# Tuning a Minibinder Against a Flavin-Dependent Oxidoreductase

The binder covers a mostly helical surface of an LLM class flavin-dependent oxidoreductase from a Chloroflexota bacterium. Small and nonpolar side chains line the middle of this surface, with charged ones around it. The binder has 66 residues and meets the target with two helices.

Target sequence: MTVAIGVRLPTGLDTGELLAEASALEAAGAELLWADESELDPITLLAAVAARTHTSGLGLQAPVEGRDRELATLRVLCRGRLRTGLPEGWVEGEIPDGRAAWRELKAGHEAAGTTGLLLAYDPRLLDLLRNPDQEDDRSQDLQLAQG

Starting binder: GSSSSLEKFLIKLIKVLKAVEKSLIKEFEKEKDPEKKAEILEEIADVEEIIYEAYEELKKEREENS

All structures and binding effects described here are computed, and none is measured. Each candidate is compared with its parent, the best design so far, and replacements are always in the binder.

## Leucine 24 to valine, glutamate 43 to aspartate

Leu24, in the first helix, rests against target Arg52. Glu43, in the second, grazes target Arg52 and His54. This candidate is predicted to bind better and becomes the parent.

Val24 keeps the packing, while Asp43 forms a salt bridge to Arg52 and a hydrogen bond to His54. The shorter acid may fit better, though either replacement could be responsible.

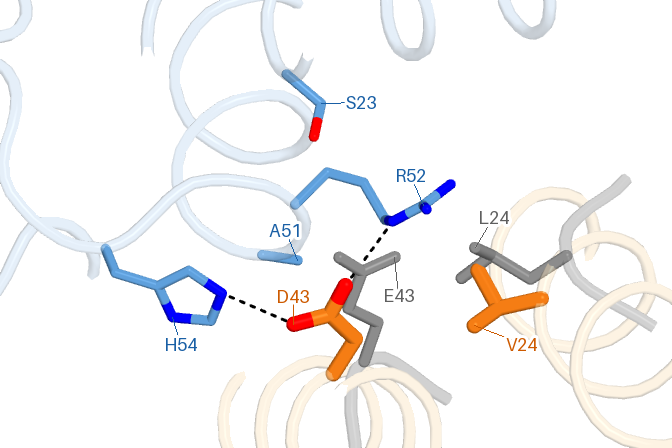
Val24 and Asp43 near target Arg52 and His54, with old side chains gray, new ones orange and target residues blue. Only one of the repeated predictions is pictured each time, with dashes for its possible hydrogen bonds; the text goes by what most predictions agree on, which may be fewer bonds.

## Aspartate 43 to serine

Asp43 bonds to target Arg52 and His54. The predicted consequence of replacing it is preserved binding, and the parent stays.

Ser43 only brushes target Ala51 and Arg52, so the aspartate's bonds appear dispensable. Exposed polar pairs often gain little over contact with water.

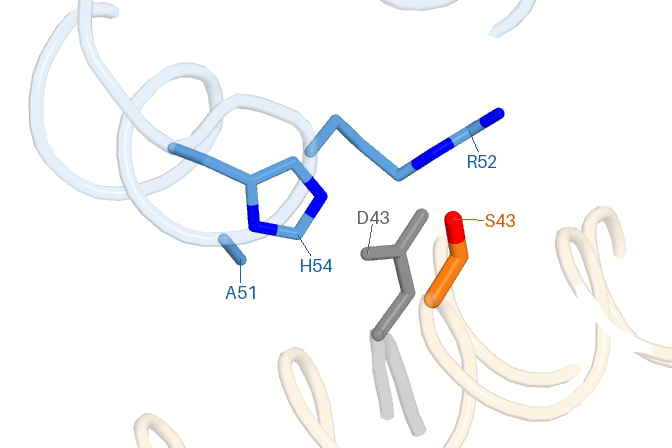
Aspartate 43 to serine, beside target Ala51, Arg52 and His54.

## Leucine 6 to glutamate, leucine 13 to histidine

In the first helix, Leu6 lies against target Arg69 and Glu70, and Leu13 against target Thr44 and Ala47. What follows from replacing both is severe predicted impairment.

The model finds no reliable binding arrangement. Making two nonpolar contacts polar probably costs too much, but their shares cannot be separated.

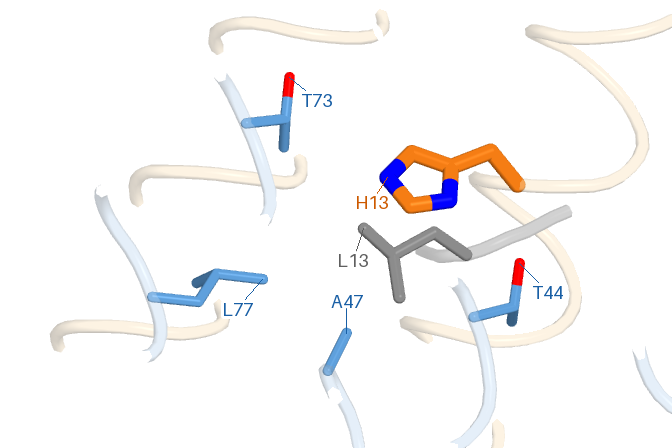
Leucine 13 to histidine, near target Thr44, Ala47 and Leu77.

## Leucine 6 to alanine, phenylalanine 9 to histidine

Leu6 contacts target Arg69 and Glu70, while Phe9, one turn along, covers target Ile43, Thr44 and Glu70. In this variant, the binder's modelled hold is essentially unchanged.

Ala6 still meets Arg69, and His9 meets Ile43 and Glu70. Histidine's flat ring may stand in adequately for phenylalanine's.

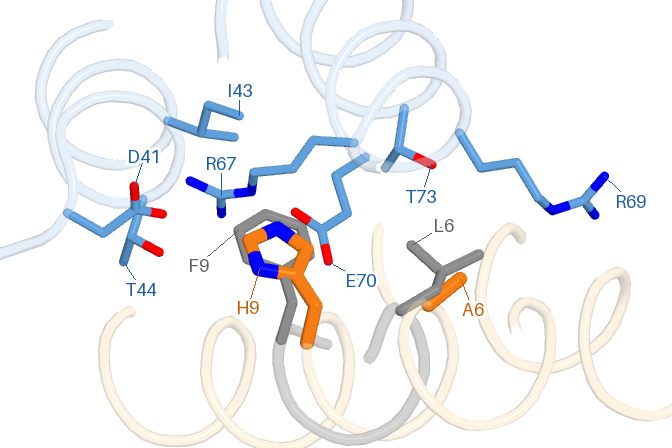
Ala6 and His9 near target Ile43, Arg69 and Glu70.

## Leucine 13 to glutamate, leucine 17 to methionine

Leu13 sits on target Thr44 and Ala47, and Leu17 on target Ala48. This candidate is expected to bind worse.

Met17 retains its contact, but Glu13 scarcely reaches the surface, and binder Val47 loses target Ala51. A charge facing this largely nonpolar patch is the likelier cause.

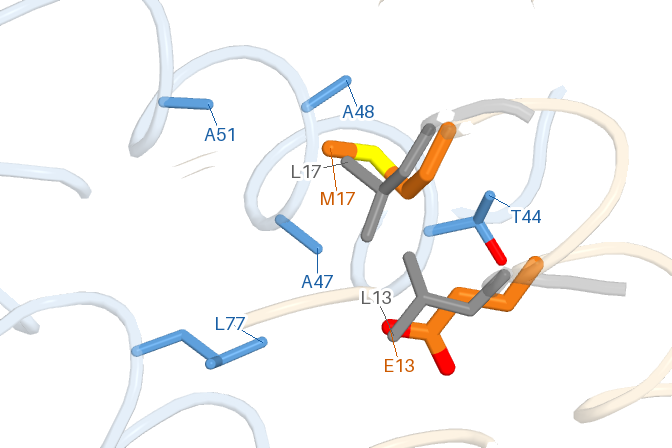
Glu13 and Met17 near target Thr44, Ala47 and Ala48.

## Glutamate 53 to asparagine

Glu53, in the second helix, leans on target Leu77. The computed consequence is little change in binding.

The shorter Asn53 largely gives up that contact, while binder Asp46 settles against target Ala51. The lost packing seems minor or compensated.

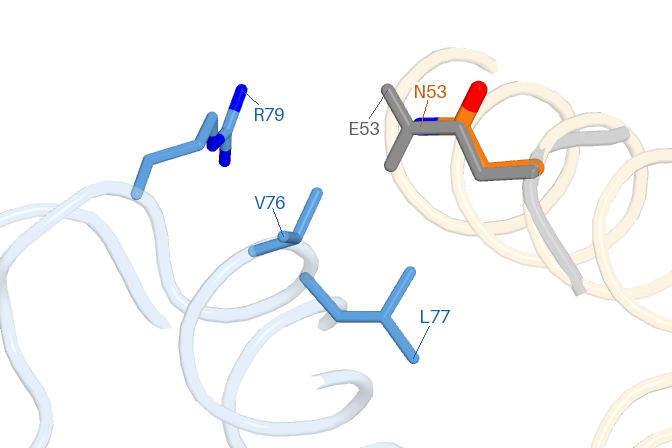
Glutamate 53 to asparagine, beside target Leu77 and Arg79.

## Glutamate 49 to glycine

Glu49 makes only glancing contact with target Arg79. Removing its side chain has no net effect on predicted binding.

Gly49 has no lasting partner, suggesting that this position contributes little in this parent.

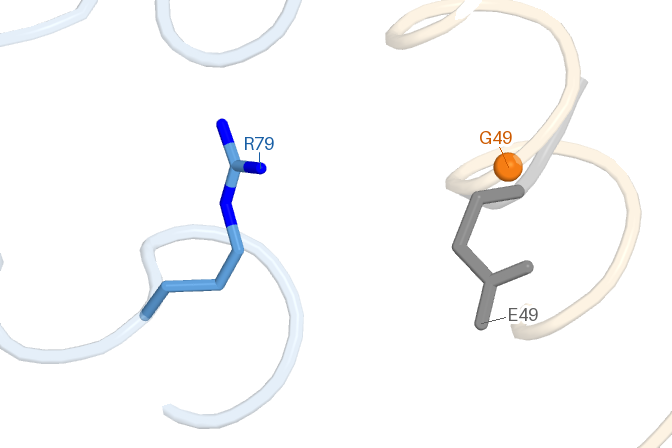
Glutamate 49 to glycine, near target Arg79.

## Leucine 13 to tryptophan, glutamate 53 to proline

Leu13 contacts target Thr44 and Ala47, and Glu53 contacts target Leu77. With both replaced, the predicted hold is far weaker.

No dependable complex emerges. Tryptophan may be too bulky for the site, and proline disrupts helical hydrogen bonding, so either could be at fault.

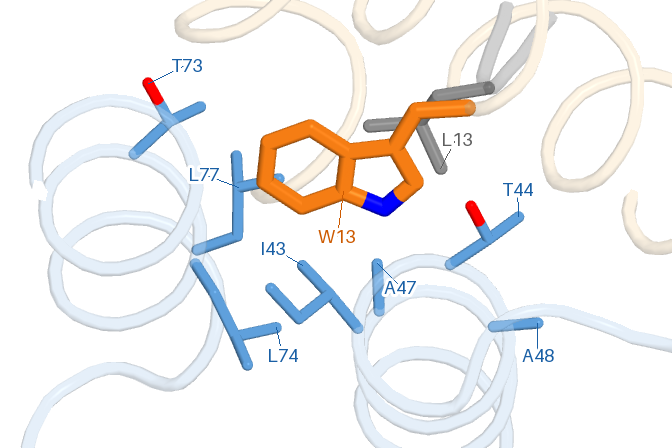
Leucine 13 to tryptophan, overlaid on the parent's pose near target Thr44 and Ala47.

## Aspartate 46 to glutamine

Asp46, in the second helix, skims target Ala51, His54 and Arg79. The candidate is predicted to bind better and becomes the parent.

Gln46 packs against Ala51 and hydrogen-bonds to the backbone of target Ala50, Ala51 and Thr53, where a helix ends. Binder Glu53 also gains a salt bridge to Arg79. The extra methylene group probably provides useful reach.

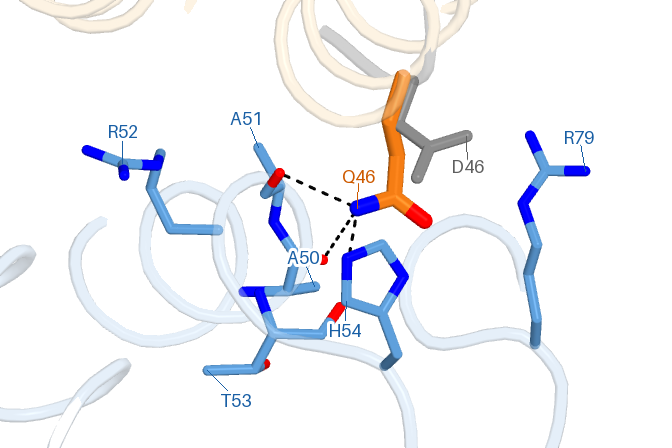
Aspartate 46 to glutamine, beside target Ala50, Ala51 and Thr53.

## Glutamine 46 to glutamate

Gln46 engages the target backbone and Ala51. The modelled consequence of exchanging amide for acid is preserved binding, and glutamine stays.

Glu46 loses the backbone bonds but keeps Ala51 and pairs with target Arg79. Length may therefore matter more than the particular polar partner.

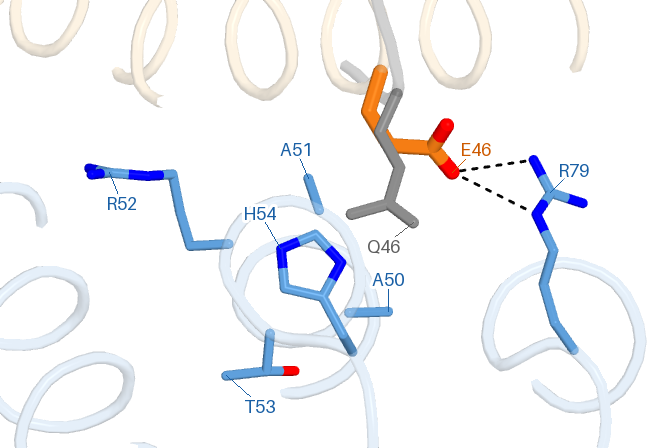
Glutamine 46 to glutamate, near target Ala51 and Arg79.

## Serine 5 to asparagine, phenylalanine 9 to arginine

Ser5 hydrogen-bonds to target Glu70, and Phe9 covers target Ile43, Thr44 and Glu70. What follows is impairment of predicted binding.

Asn5 loses the hydrogen bond. Arg9 forms salt bridges with target Asp41 and Glu70, but leaves Ile43 and approaches the like-charged target Arg67. Binder Ile50 also loses target Leu77. The new ion pairs apparently cannot repay these costs.

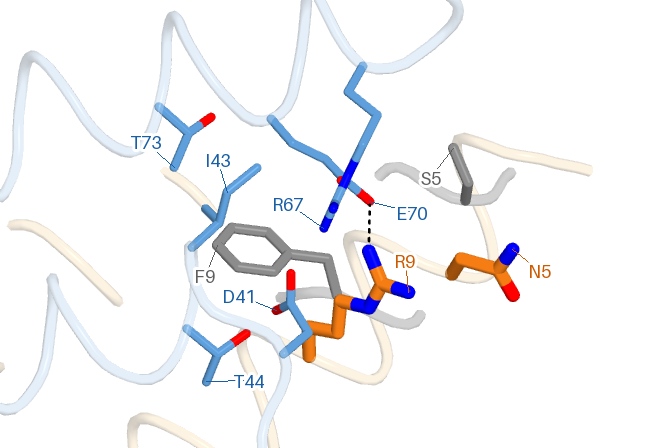
Asn5 and Arg9 near target Asp41, Arg67 and Glu70.

## Glutamate 27 to methionine, glutamate 57 to aspartate

Glu27, in the first helix, forms a salt bridge with target Arg52. Glu57, in the second, grazes target Thr73. The expected hold of this variant is weaker.

Met27 lies against Arg52 without balancing its charge, while Asp57 remains marginal. The lost salt bridge is the more plausible explanation.

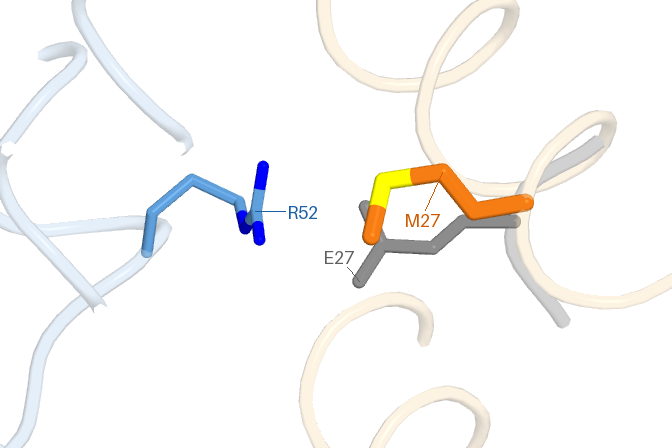
Glutamate 27 to methionine, beside target Arg52.

## Phenylalanine 9 to arginine, valine 16 to glutamate

Phe9 covers target Ile43, Thr44 and Glu70, and Val16 lightly touches target Thr44 and Ala48. This candidate is predicted to bind much worse.

Its placement on the target becomes uncertain. Both Arg9 candidates lose ground, and a second charge on the helix's nonpolar face may deepen this loss.

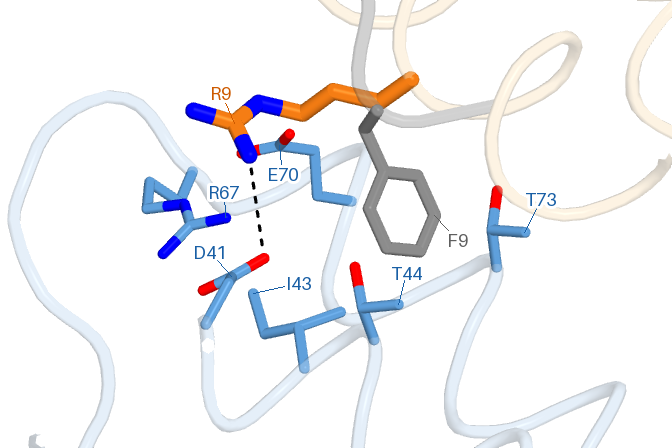
Phenylalanine 9 to arginine, near target Ile43, Arg67 and Glu70.

## Glutamate 42 to histidine

Glu42, in the second helix, just reaches target His54. The computed consequence is similar binding, so the parent stays.

His42 packs against His54 and hydrogen-bonds to it. These contacts may be too peripheral to add much.

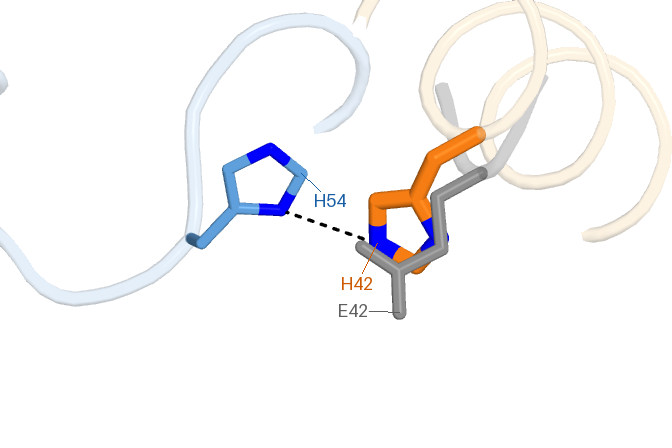
Glutamate 42 to histidine, beside target His54.

## Leucine 6 to tyrosine, glutamate 49 to aspartate

Leu6 rests on target Arg69 and Glu70, and in this parent Glu49 forms a salt bridge with target Arg79. What follows is a large predicted enhancement, making this candidate the parent.

Tyr6 keeps both contacts and adds a hydrogen bond to target Thr73, while Asp49 loses the salt bridge. A broad ring tipped with a hydroxyl plausibly explains the gain, although tyrosine is never tested alone.

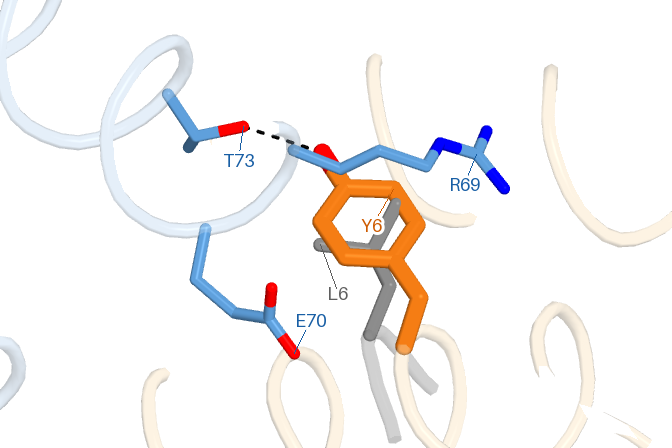
Leucine 6 to tyrosine, beside target Arg69, Glu70 and Thr73.

## Leucine 17 to phenylalanine, glutamate 42 to lysine

Leu17 now only brushes target Ala47 and Ala48, and Glu42 has no regular partner. Here the modelled hold is far weaker.

Phe17 presses on target Ala47, Ala48 and Ala51, while Lys42 stays free. Binder Gln46, Val47 and Ile50 each lose a contact, suggesting that the ring wedges the second helix away. The charge reversal may also contribute.

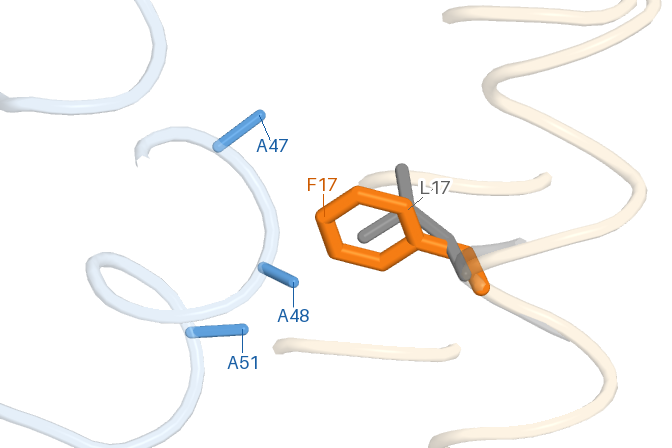
Leucine 17 to phenylalanine, against target Ala47, Ala48 and Ala51.

## Glutamate 39 to histidine, alanine 54 to leucine

Neither of these second-helix residues touches the target consistently. The candidate is predicted to bind worse.

His39 remains free, and Leu54 grazes target Thr73. Packing shifts elsewhere, with binder Leu13 and Val16 leaving target Thr44, but the contacts offer no clear explanation.

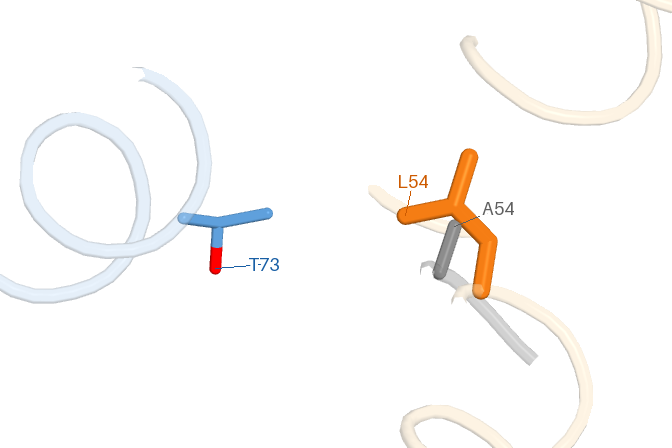
Alanine 54 to leucine, near target Thr73.

## Aspartate 43 to methionine, valine 47 to tyrosine

Asp43 bonds to target Arg52 and His54, and Val47 sits on target Ala51. The predicted consequence is greatly weakened binding.

Met43 keeps only packing against Arg52. Tyr47 reaches Ala51, Arg52 and the backbone of target Ala48, while binder Val24 and Glu27 lose Arg52. Since serine is tolerated at 43 in an earlier parent, crowding by the larger side chains seems likelier than lost aspartate bonds alone.

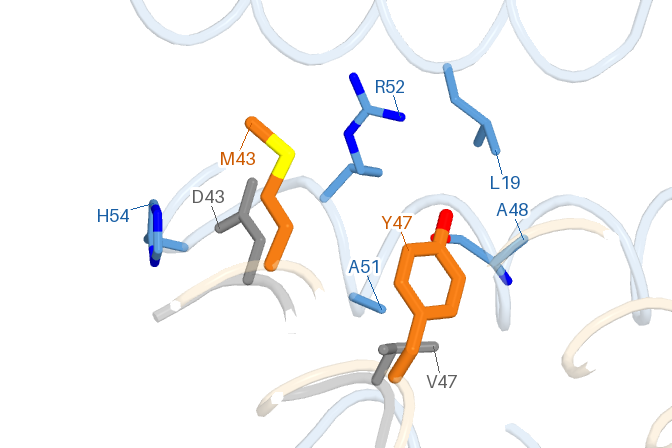
Met43 and Tyr47 near target Ala48, Ala51 and Arg52.

## Serine 5 to lysine

Ser5 now makes only slight contact with target Glu70. Replacing it has no net effect on computed binding, and the parent stays.

Lys5 hydrogen-bonds to the backbone of target Gly66, an edge contact that apparently adds little.

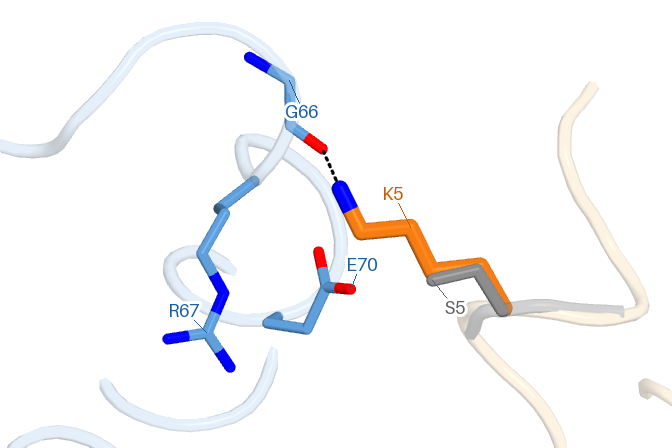
Serine 5 to lysine, near target Gly66 and Glu70.

## What the target asks of a binder

The best design carries Tyr6, Val24, Asp43, Gln46 and Asp49. It has a confidently modelled interface and is predicted to bind far better than the starting binder.

Final binder: GSSSSYEKFLIKLIKVLKAVEKSVIKEFEKEKDPEKKAEILEDIAQVEDIIYEAYEELKKEREENS

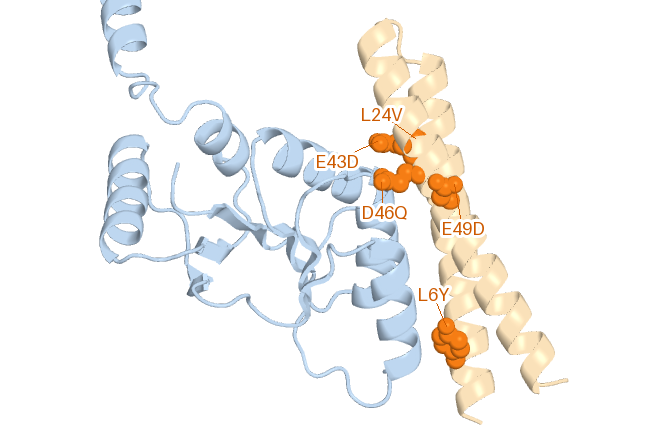
The final complex, with target pale blue, binder pale orange and replaced side chains as orange spheres.

The predictions favor tyrosine at binder position 6, against target Arg69, Glu70 and Thr73, and a ring at 9 over target Ile43. Moderately sized nonpolar residues suit binder positions 13, 16, 17, 47 and 50, facing the target's alanine-rich helix and Leu77. Position 46 favors the reach of glutamine or glutamate toward target Ala51. Around target Arg52, valine at 24, glutamate at 27 and a small polar residue at 43 fit well.

The predictions disfavor charges at 9, 13 and 16, large rings at 13, 17 and 47, and proline within the second helix, though all these warnings come from paired replacements. Extra polar contacts at the rim bring little predicted gain, so preserving the close fit of the central surface comes first.